# Designing an antibody Fv against ribonuclease VapC

The target is ribonuclease VapC: MYMLDTNICIYIIKNKPASVRAKFEQMQIGDVAMSMITFGELEYGALRSQNAIRQLQIIDDLSRYIPVLAMQQEVAKTYAEIRADLTSKGTPIGNNDLWIAAHARTIGATLVSNNTKEFVRVDGLKLENWV

The starting Fv, numbered sequentially along its heavy chain (HC) and light chain (LC), is: VH: QVQLVQSGAEVKKPGSSVKVSCKASGYTVSSAETHWVRQAPGQGLEWIGYIFPYYDITEYNQKFKDKATITADESTNTAYMELSSLRSEDTAVYYCARKILIFFYWGQGTLVTVSS VL: DIQMTQSPSTLSASVGDRVTITCSASSSVYYLHWYQQKPGKAPKLLIYTVDYLQSGVPARFSGSGSGTEFTLTISSLQPDDFATYYCHQYNDNSATFGQGTKVEVK

Predicted starting complex, target first:
């Protein structure tokens, strides 16, 4: 299973680069998912846009093809472990990215992101870039 | 490559039925909406309905609710549309189209001719 | 059901002309798409979700509008652009097409 981060979801919506959306379109429902954190970031971006109603509907349609996964309590334990480790190393990552990484690692998913320089800091995280 | 290949042209008598197939390749039919659209000679495009097998959803244009039956077979990766009680005004090219976010890929069309 | 009305129904133009086609909806739409169709061919997507250009479509095509009024523009008509154009909306319960606009040689 792949977990798509917020930027990858945006690339699919915009079809830029076309290679990311082309790869997504070959997948079955259940092969890909997004964290509820990613869904929240997409919703927030839509609410700030000049065409909020249209953007919210695009995100809703996308969620029929990229299911939004709720987080179990175990994700919070993983979040704390990753945060403590990165803080002790002086290499923090953004808070939402930290939740997404914790979510992906907890469920054994491969995280798909173009922001690999930050996510490689997370021990035990499977990581791919579709760009 | 994503492709939709439709069954061949049909000539039917009034009162009969026809079942048009739409075989998908390059994706799984259950993971997308398959829409059916018709175009009578010299006319515009008319939406018939769709199926989304993963969610067990089938929806119809009210005009076609008692005329069309849309199904899918996941084992053959094929969507179907059956038209019943055919009349001469059902003569048209029938298209299937895959929708993920947009109508992205169309079948080549199937001509159904209804004549005595 | 949302009715989609295109204007004009037929448009005569020459290569190099700026062509404008309008689409009016009976109520607000958010998923509005533009298709090109040539005789004997399936429709081809040009513009999706009002103003997003489909991959492989020339930059001379553009879309605009919001609410109930939408426009497809061809900035400089080319010989390949003589075709019929359809606007299309989709909502949760139905999809509808405009009646089409035929762009033909003047």
């Amino acid at each position: 299973m792949y977990m798509l981060d917020t930027n990858i979801c945006i690339y699919i919506i915009k079809n830029k680069p076309a290679s990311v959306r082309a790869k997504f379109e070959q997948m079955q429902i259940g092969d890909v998912a997004m964290s509820m954190i990613t869904f929240g970031e997409l919703e927030y971006g839509a609410l700030r846009s000049q065409n909020a109603i249209r953007q919210l509907q695009i995100i809703d349609d996308l969620s029929r093809y990229i299911p939004v996964l709720a987080m179990q309590q175990e994700v919070a334990k993983t979040y704390a472990e990753i945060r403590a480790d990165l803080t002790s190393k002086g290499t923090p990552i953004g808070n939402n990215d930290l939740w997404i990484a914790a979510h992906a690692r907890t469920i054994g998913a491969t995280l798909v992101s173009n922001n690999t320089k930050e996510f490689v800091r997370v021990d035990g995280l499977k990581l791919e870039n579709w760009v | 490559q994503v492709q939709l290949v439709q069954s061949g042209a049909e000539v039917k008598k009034p009162g009969s039925s026809v079942k048009v197939s739409c075989k998908a390749s390059g994706y799984t039919v259950s993971s997308a909406e398959t829409h059916w659209v018709r175009q009578a000679p010299g006319q515009g495009l008319e939406w018939i309905g769709y199926i989304f097998p993963y969610y067990d959803i089938t929806e119809y244009n009210q005009k076609f609710k008692d005329k069309a039956t849309i199904t899918a077979d996941e084992s053959t990766n094929t969507a179907y549309m059956e038209l019943s009680s055919l009349r001469s005004e059902d003569t048209a090219v029938y298209y299937c189209a895959r929708k993920i976010l947009i109508f992205f890929y169309w079948g080549q069309g199937t001509l159904v001719t209804v004549s005595s | 059901d949302i009715q989609m009305t295109q204007s004009p129904s037929t448009l005569s133009a020459s290569v190099g002309d700026r062509v404008t086609i309008t689409c009016s909806a009976s109520s607000s739409v958010y998923y509005l798409h533009w298709y090109q169709q040539k005789p004997g061919k399936a429709p081809k997507l040009l513009i999706y979700t009002v103003d997003y250009l489909q991959s492989g479509v020339p930059a001379r095509f553009s879309g605009s509008g919001s609410g109930t009024e939408f426009t497809l523009t061809i900035s400089s008509l080319q010989p390949d652009d003589f075709a019929t154009y359809y606007c299309h909306q989709y909502n949760d319960n139905s999809a509808t097409f405009g009646q089409g606009t035929k762009v033909e040689v003047k």

All structures and binding outcomes here are computed predictions, and none comes from an experiment.

## 1. HC L101I + LC Y52R

What happens when a CDR-H3 leucine becomes its isomer and a CDR-L2 tyrosine becomes arginine?

Result: Little change is expected, so the starting design remains the parent, the best design so far. HC I101 keeps the leucine's contacts with target D61, L62 and Y65 and adds F24. LC R52 loses the tyrosine's hydrogen bond to target Q55, while LC Y31 gains one to target D61. These small gains and losses may cancel.

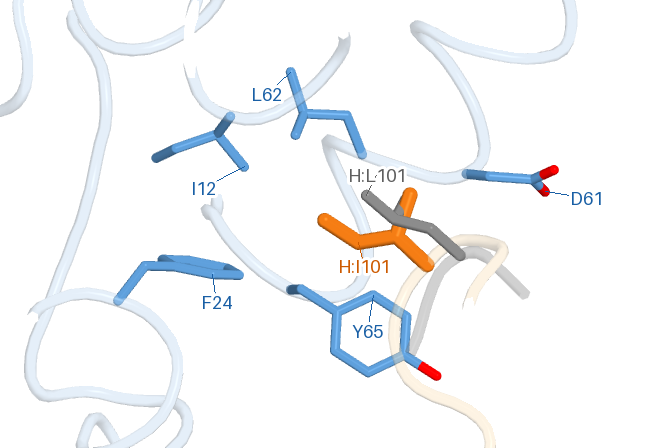
HC L101I is shown near target F24, D61, L62 and Y65, with the old side chain gray, the new one orange and the target's residues blue. These views use one predicted model apiece and draw its polar contacts as dashes; some don't hold up in repeat predictions, and the text doesn't count them.

## 2. HC S31M + LC Y31P

How does the parent fare with a longer side chain in CDR-H1 and a proline in CDR-L1?

Result: The pair is expected to hurt and is dropped. HC M31 still rests against target Q28 and I29 but loses the serine's hydrogen bond to the I29 backbone. LC Y31 lies against target Q57 and I58 and bonds to their backbone, whereas proline only grazes R54 and I58. Either loss could account for the decline.

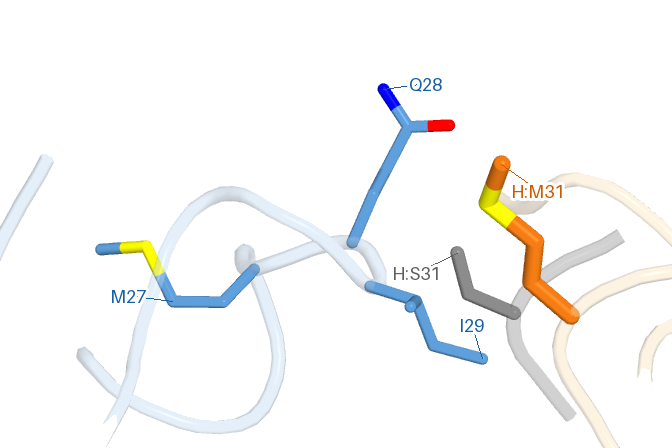
HC S31M appears beside target M27, Q28 and I29.

## 3. HC Y55S

Can serine stand in for a CDR-H2 tyrosine, given that both carry a hydroxyl?

Result: This mutation is expected to hurt badly, and the parent stays. HC Y55 presses against target R64 and hydrogen-bonds to its backbone. Serine is probably too short to do either, although the candidate yields no reliable structure in which to check.

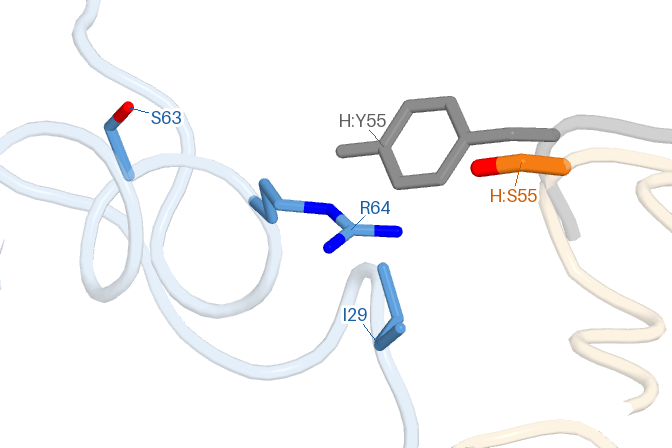
HC Y55S is drawn with target I29, S63 and R64.

## 4. HC Y50F + HC Y54K

What if one CDR-H2 tyrosine sheds its hydroxyl and another becomes lysine?

Result: Together they are expected to hurt severely, so neither is kept. In the parent, HC Y50 only brushes target R64, while HC Y54 covers the hydrophobic target I29. Losing the ring over I29 seems the likelier cause, but the mutations come together and the new pose is uncertain.

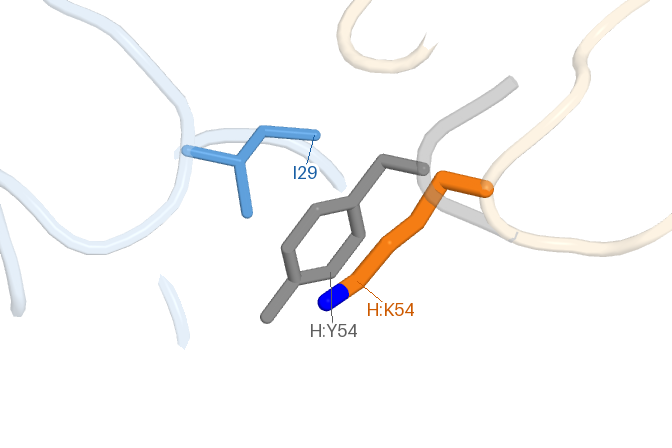
HC Y54K is shown next to target I29.

## 5. HC F52D

Would aspartate suit the CDR-H2 position now held by phenylalanine?

Result: Aspartate is expected to hurt greatly and is set aside. HC F52 sits against target I29, R64 and Y65. An acid might in principle pair with R64, but it gives up a broad nonpolar face and is costly to bury. That explanation is an inference, since this complex cannot be modelled with confidence.

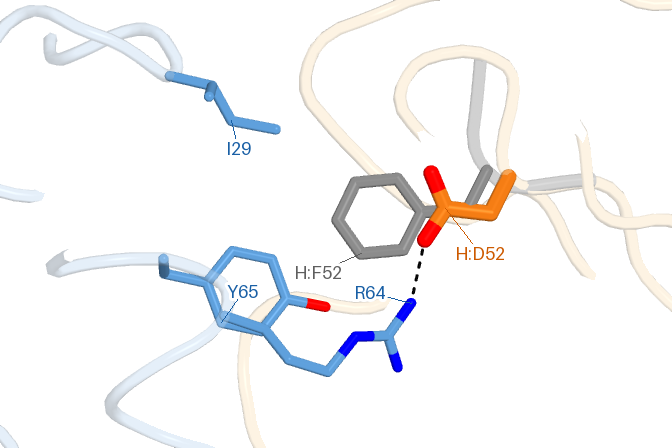
HC F52D is displayed among target I29, R64 and Y65.

## 6. HC T28D + HC Y54N

What comes of an acid in CDR-H1 together with a small amide in CDR-H2?

Result: This combination is expected to hurt a great deal, leaving the parent in place. There, HC T28 touches target Q28 and HC Y54 touches target I29. No trustworthy pose shows what replaces these contacts. A second large drop involving HC Y54 suggests that its ring matters, without isolating it.

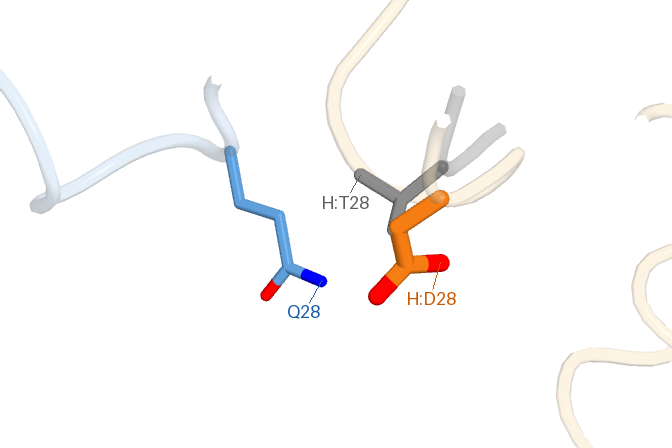
HC T28D is pictured with target Q28.

## 7. HC G26T + LC Y31K

How do a threonine in CDR-H1 and a lysine in CDR-L1 compare with the parent's residues?

Result: They are expected neither to help nor to hurt, and are not adopted. HC T26 loses the glycine's marginal contact with target Q26. LC K31 trades the tyrosine's packing and backbone bonds at target Q57 and I58 for a salt bridge to target D61. Unlike proline, lysine may compensate for the missing ring.

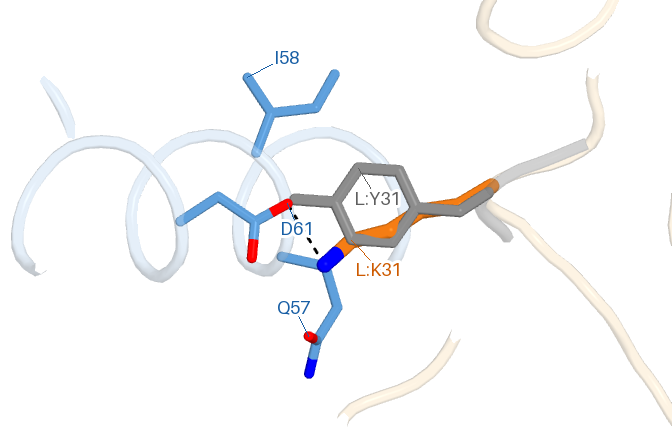
LC Y31K is seen alongside target Q57, I58 and D61.

## 8. HC F103I + LC Y48P

What follows when two aromatics are replaced, by isoleucine in CDR-H3 and proline in the LC framework?

Result: The pair is expected to help, and this candidate becomes the parent. HC F103 has no stable target contact, whereas isoleucine settles against target N15 and R21. Nearby, HC I100 and L101 also engage R21, and HC R98 gains a bond to the target E25 backbone. On the other side of the balance, LC P48 loses the tyrosine's bond to the target K14 backbone, and HC E33 loses its bond to target Y65. A better seated CDR-H3 plausibly outweighs those losses.

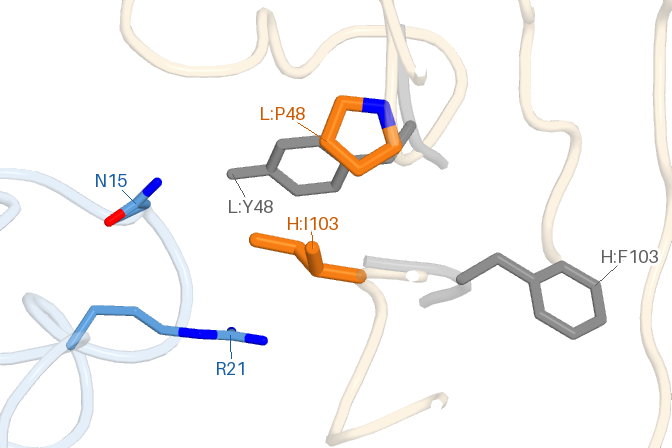
HC F103I + LC Y48P is shown with target N15 and R21, the old binder overlaid on the new pose.

## 9. HC L101V + HC I102L

Does it matter if two neighboring CDR-H3 side chains change shape while staying aliphatic?

Result: It is expected to help, and both mutations carry forward. HC L101 contacts target R21, D61 and L62; the shorter valine nestles against F24, L62 and Y65, and its backbone bonds to R21. HC I102 hardly reaches the target, but leucine meets target I58 and makes a backbone hydrogen bond to D61. HC E33 also regains its bond to target Y65. The new branching may let the loop's backbone fit more closely, though neither mutation can take sole credit.

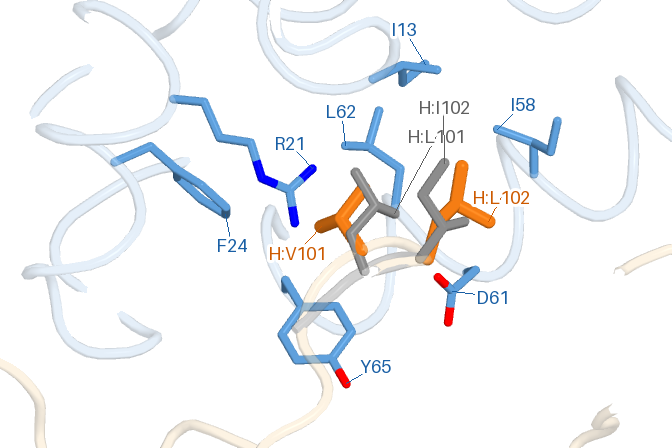
HC L101V + HC I102L is drawn amid target R21, F24, I58, D61, L62 and Y65.

## 10. HC T28N + HC Y55F

What if CDR-H1 takes an asparagine while a CDR-H2 tyrosine keeps its ring but not its hydroxyl?

Result: These mutations are expected to hurt, so the parent stands. HC N28 still touches target Q28 but lacks the hydrogen bond that threonine makes in this parent. HC F55 leaves target R64 for I29, giving up the backbone bond. Together with candidate 3, this suggests that the position needs both ring and hydroxyl, although HC T28N may share the blame.

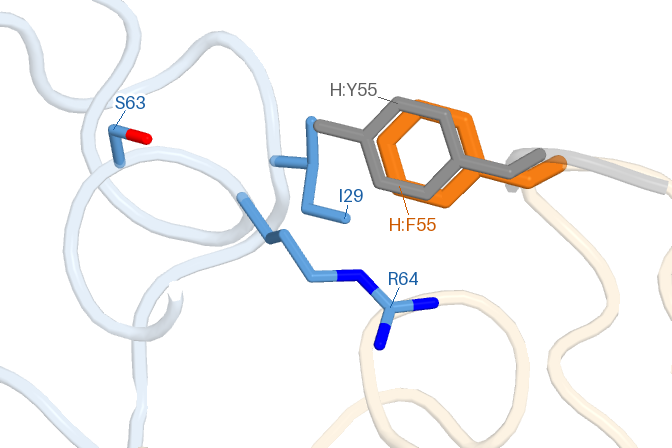
HC Y55F appears with target I29, S63 and R64.

## 11. HC Y54E + HC Y105R

How does the design respond when two tyrosines become charged residues, one acidic and one basic?

Result: The exchange is expected to hurt and is discarded. HC E54 still reaches target I29, but a carboxylate is presumably a poorer partner for that hydrocarbon. HC Y105 leans on target E25 and hydrogen-bonds to it, whereas arginine finds no lasting contact despite its complementary charge. HC R98 also loses its bond to the E25 backbone.

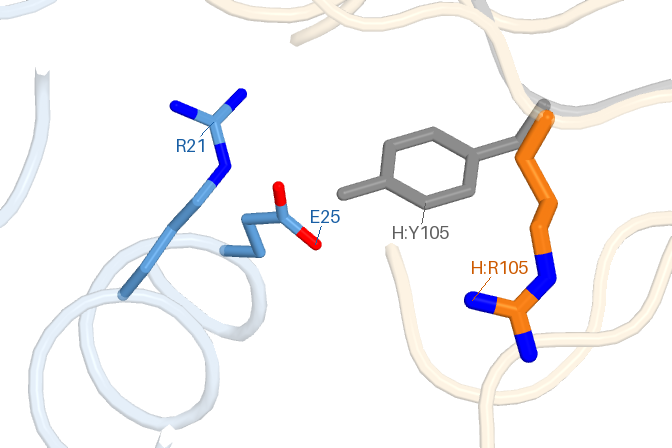
HC Y105R is displayed with target R21 and E25.

## 12. HC S31V + HC Y105W

What do bulkier, more hydrophobic side chains do at these CDR-H1 and CDR-H3 positions?

Result: They are expected to hurt, and neither is retained. HC V31 keeps contact with target I29 but loses Q28 and the bond to the I29 backbone. HC W105 loses the tyrosine's hold on target E25, and HC R98 and I100 each lose a contact there too. Both mutations remove a hydrogen-bonding hydroxyl, which added bulk apparently cannot replace.

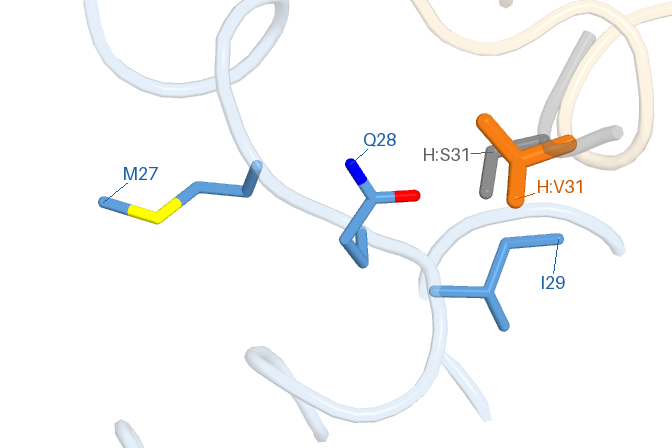
HC S31V is pictured near target M27, Q28 and I29.

## 13. LC P48Y

What happens when this framework proline returns to tyrosine?

Result: The mutation is expected to help greatly, giving a new parent. Proline makes no steady contact, while LC Y48 hydrogen-bonds to the backbone of target I13 and K14. Packing also grows between HC I103 and target N15, LC Y31 and target D61, and LC Y52 and target I13, although HC T28 and R98 each lose a hydrogen bond. Tyrosine probably anchors this edge of the interface, which implies that candidate 8 gains through HC F103I and in spite of its proline.

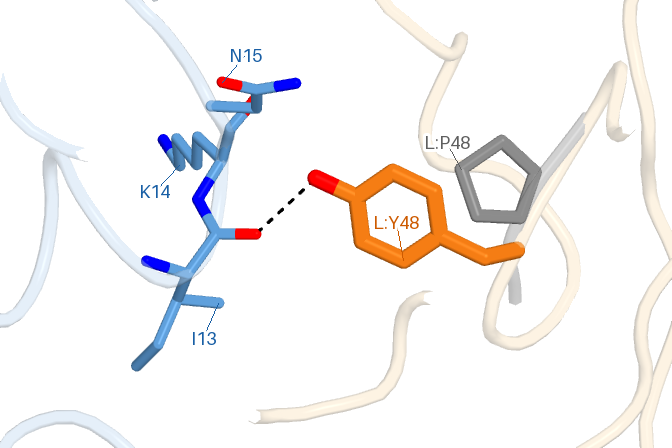
LC P48Y is shown beside target I13, K14 and N15.

## 14. HC Y27H

Does the smaller, more polar ring of histidine make a difference in CDR-H1?

Result: Essentially no change is expected, and the parent is kept. HC Y27 only skims target E25, while histidine packs against it and bonds to the backbone of E25 and M27. HC V2 and Y105 also gain contacts with E25. However, HC R98 loses its salt bridge to that residue and HC I100 loses target F24, which may offset the gains.

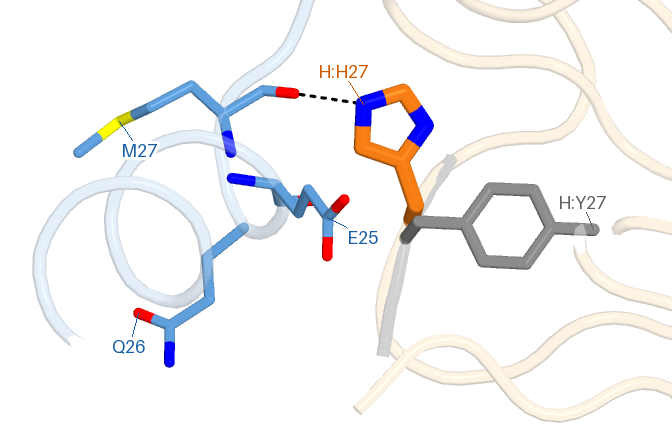
HC Y27H is drawn with target E25, Q26 and M27.

## What does VapC want from a binder?

The best design is candidate 13, which differs from the start by HC L101V + HC I102L + HC F103I and is predicted to bind far better.

Its sequence is: VH: QVQLVQSGAEVKKPGSSVKVSCKASGYTVSSAETHWVRQAPGQGLEWIGYIFPYYDITEYNQKFKDKATITADESTNTAYMELSSLRSEDTAVYYCARKIVLIFYWGQGTLVTVSS VL: DIQMTQSPSTLSASVGDRVTITCSASSSVYYLHWYQQKPGKAPKLLIYTVDYLQSGVPARFSGSGSGTEFTLTISSLQPDDFATYYCHQYNDNSATFGQGTKVEVK

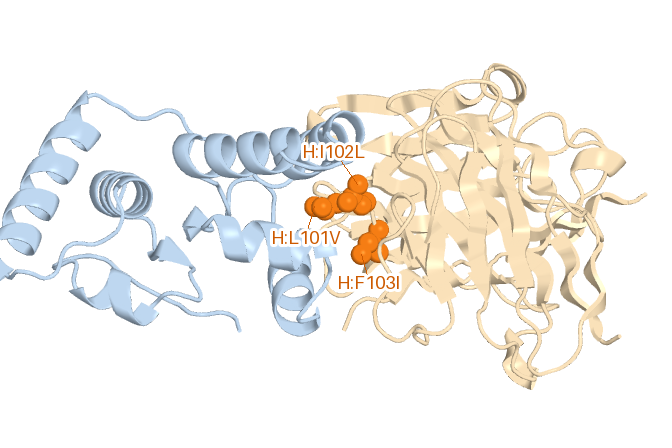
The whole final complex shows the target in pale blue and the binder in pale orange, with the side chains changed by HC L101V + HC I102L + HC F103I as orange spheres.

The predictions favor an aliphatic CDR-H3 of a particular shape. HC I100 and V101 cover target F24 and Y65, HC L102 meets target I58, and HC I103 meets target N15 and R21, while the loop's backbone bonds to R21 and D61.

Around that loop, they favor tyrosines that reach the target's backbone, LC Y48 at I13 and K14 and HC Y55 at R64, along with the ring of HC F52 against target I29, R64 and Y65. Single mutations support these three. Evidence for a small hydroxyl at HC S31 and for tyrosine at HC Y54 and Y105 comes only from paired mutations. The modelled interface also joins HC R98, HC K99, LC D51 and LC D92 through salt bridges to target E25, D61, R54 and R64, respectively.

The predictions disfavor small or charged replacements for the CDR-H2 rings that contact the target, proline in place of LC Y48, and removing a hydrogen-bonding hydroxyl without a compensating interaction. A nearby opposite charge on the target is not, by itself, a reason to give up a well packed ring.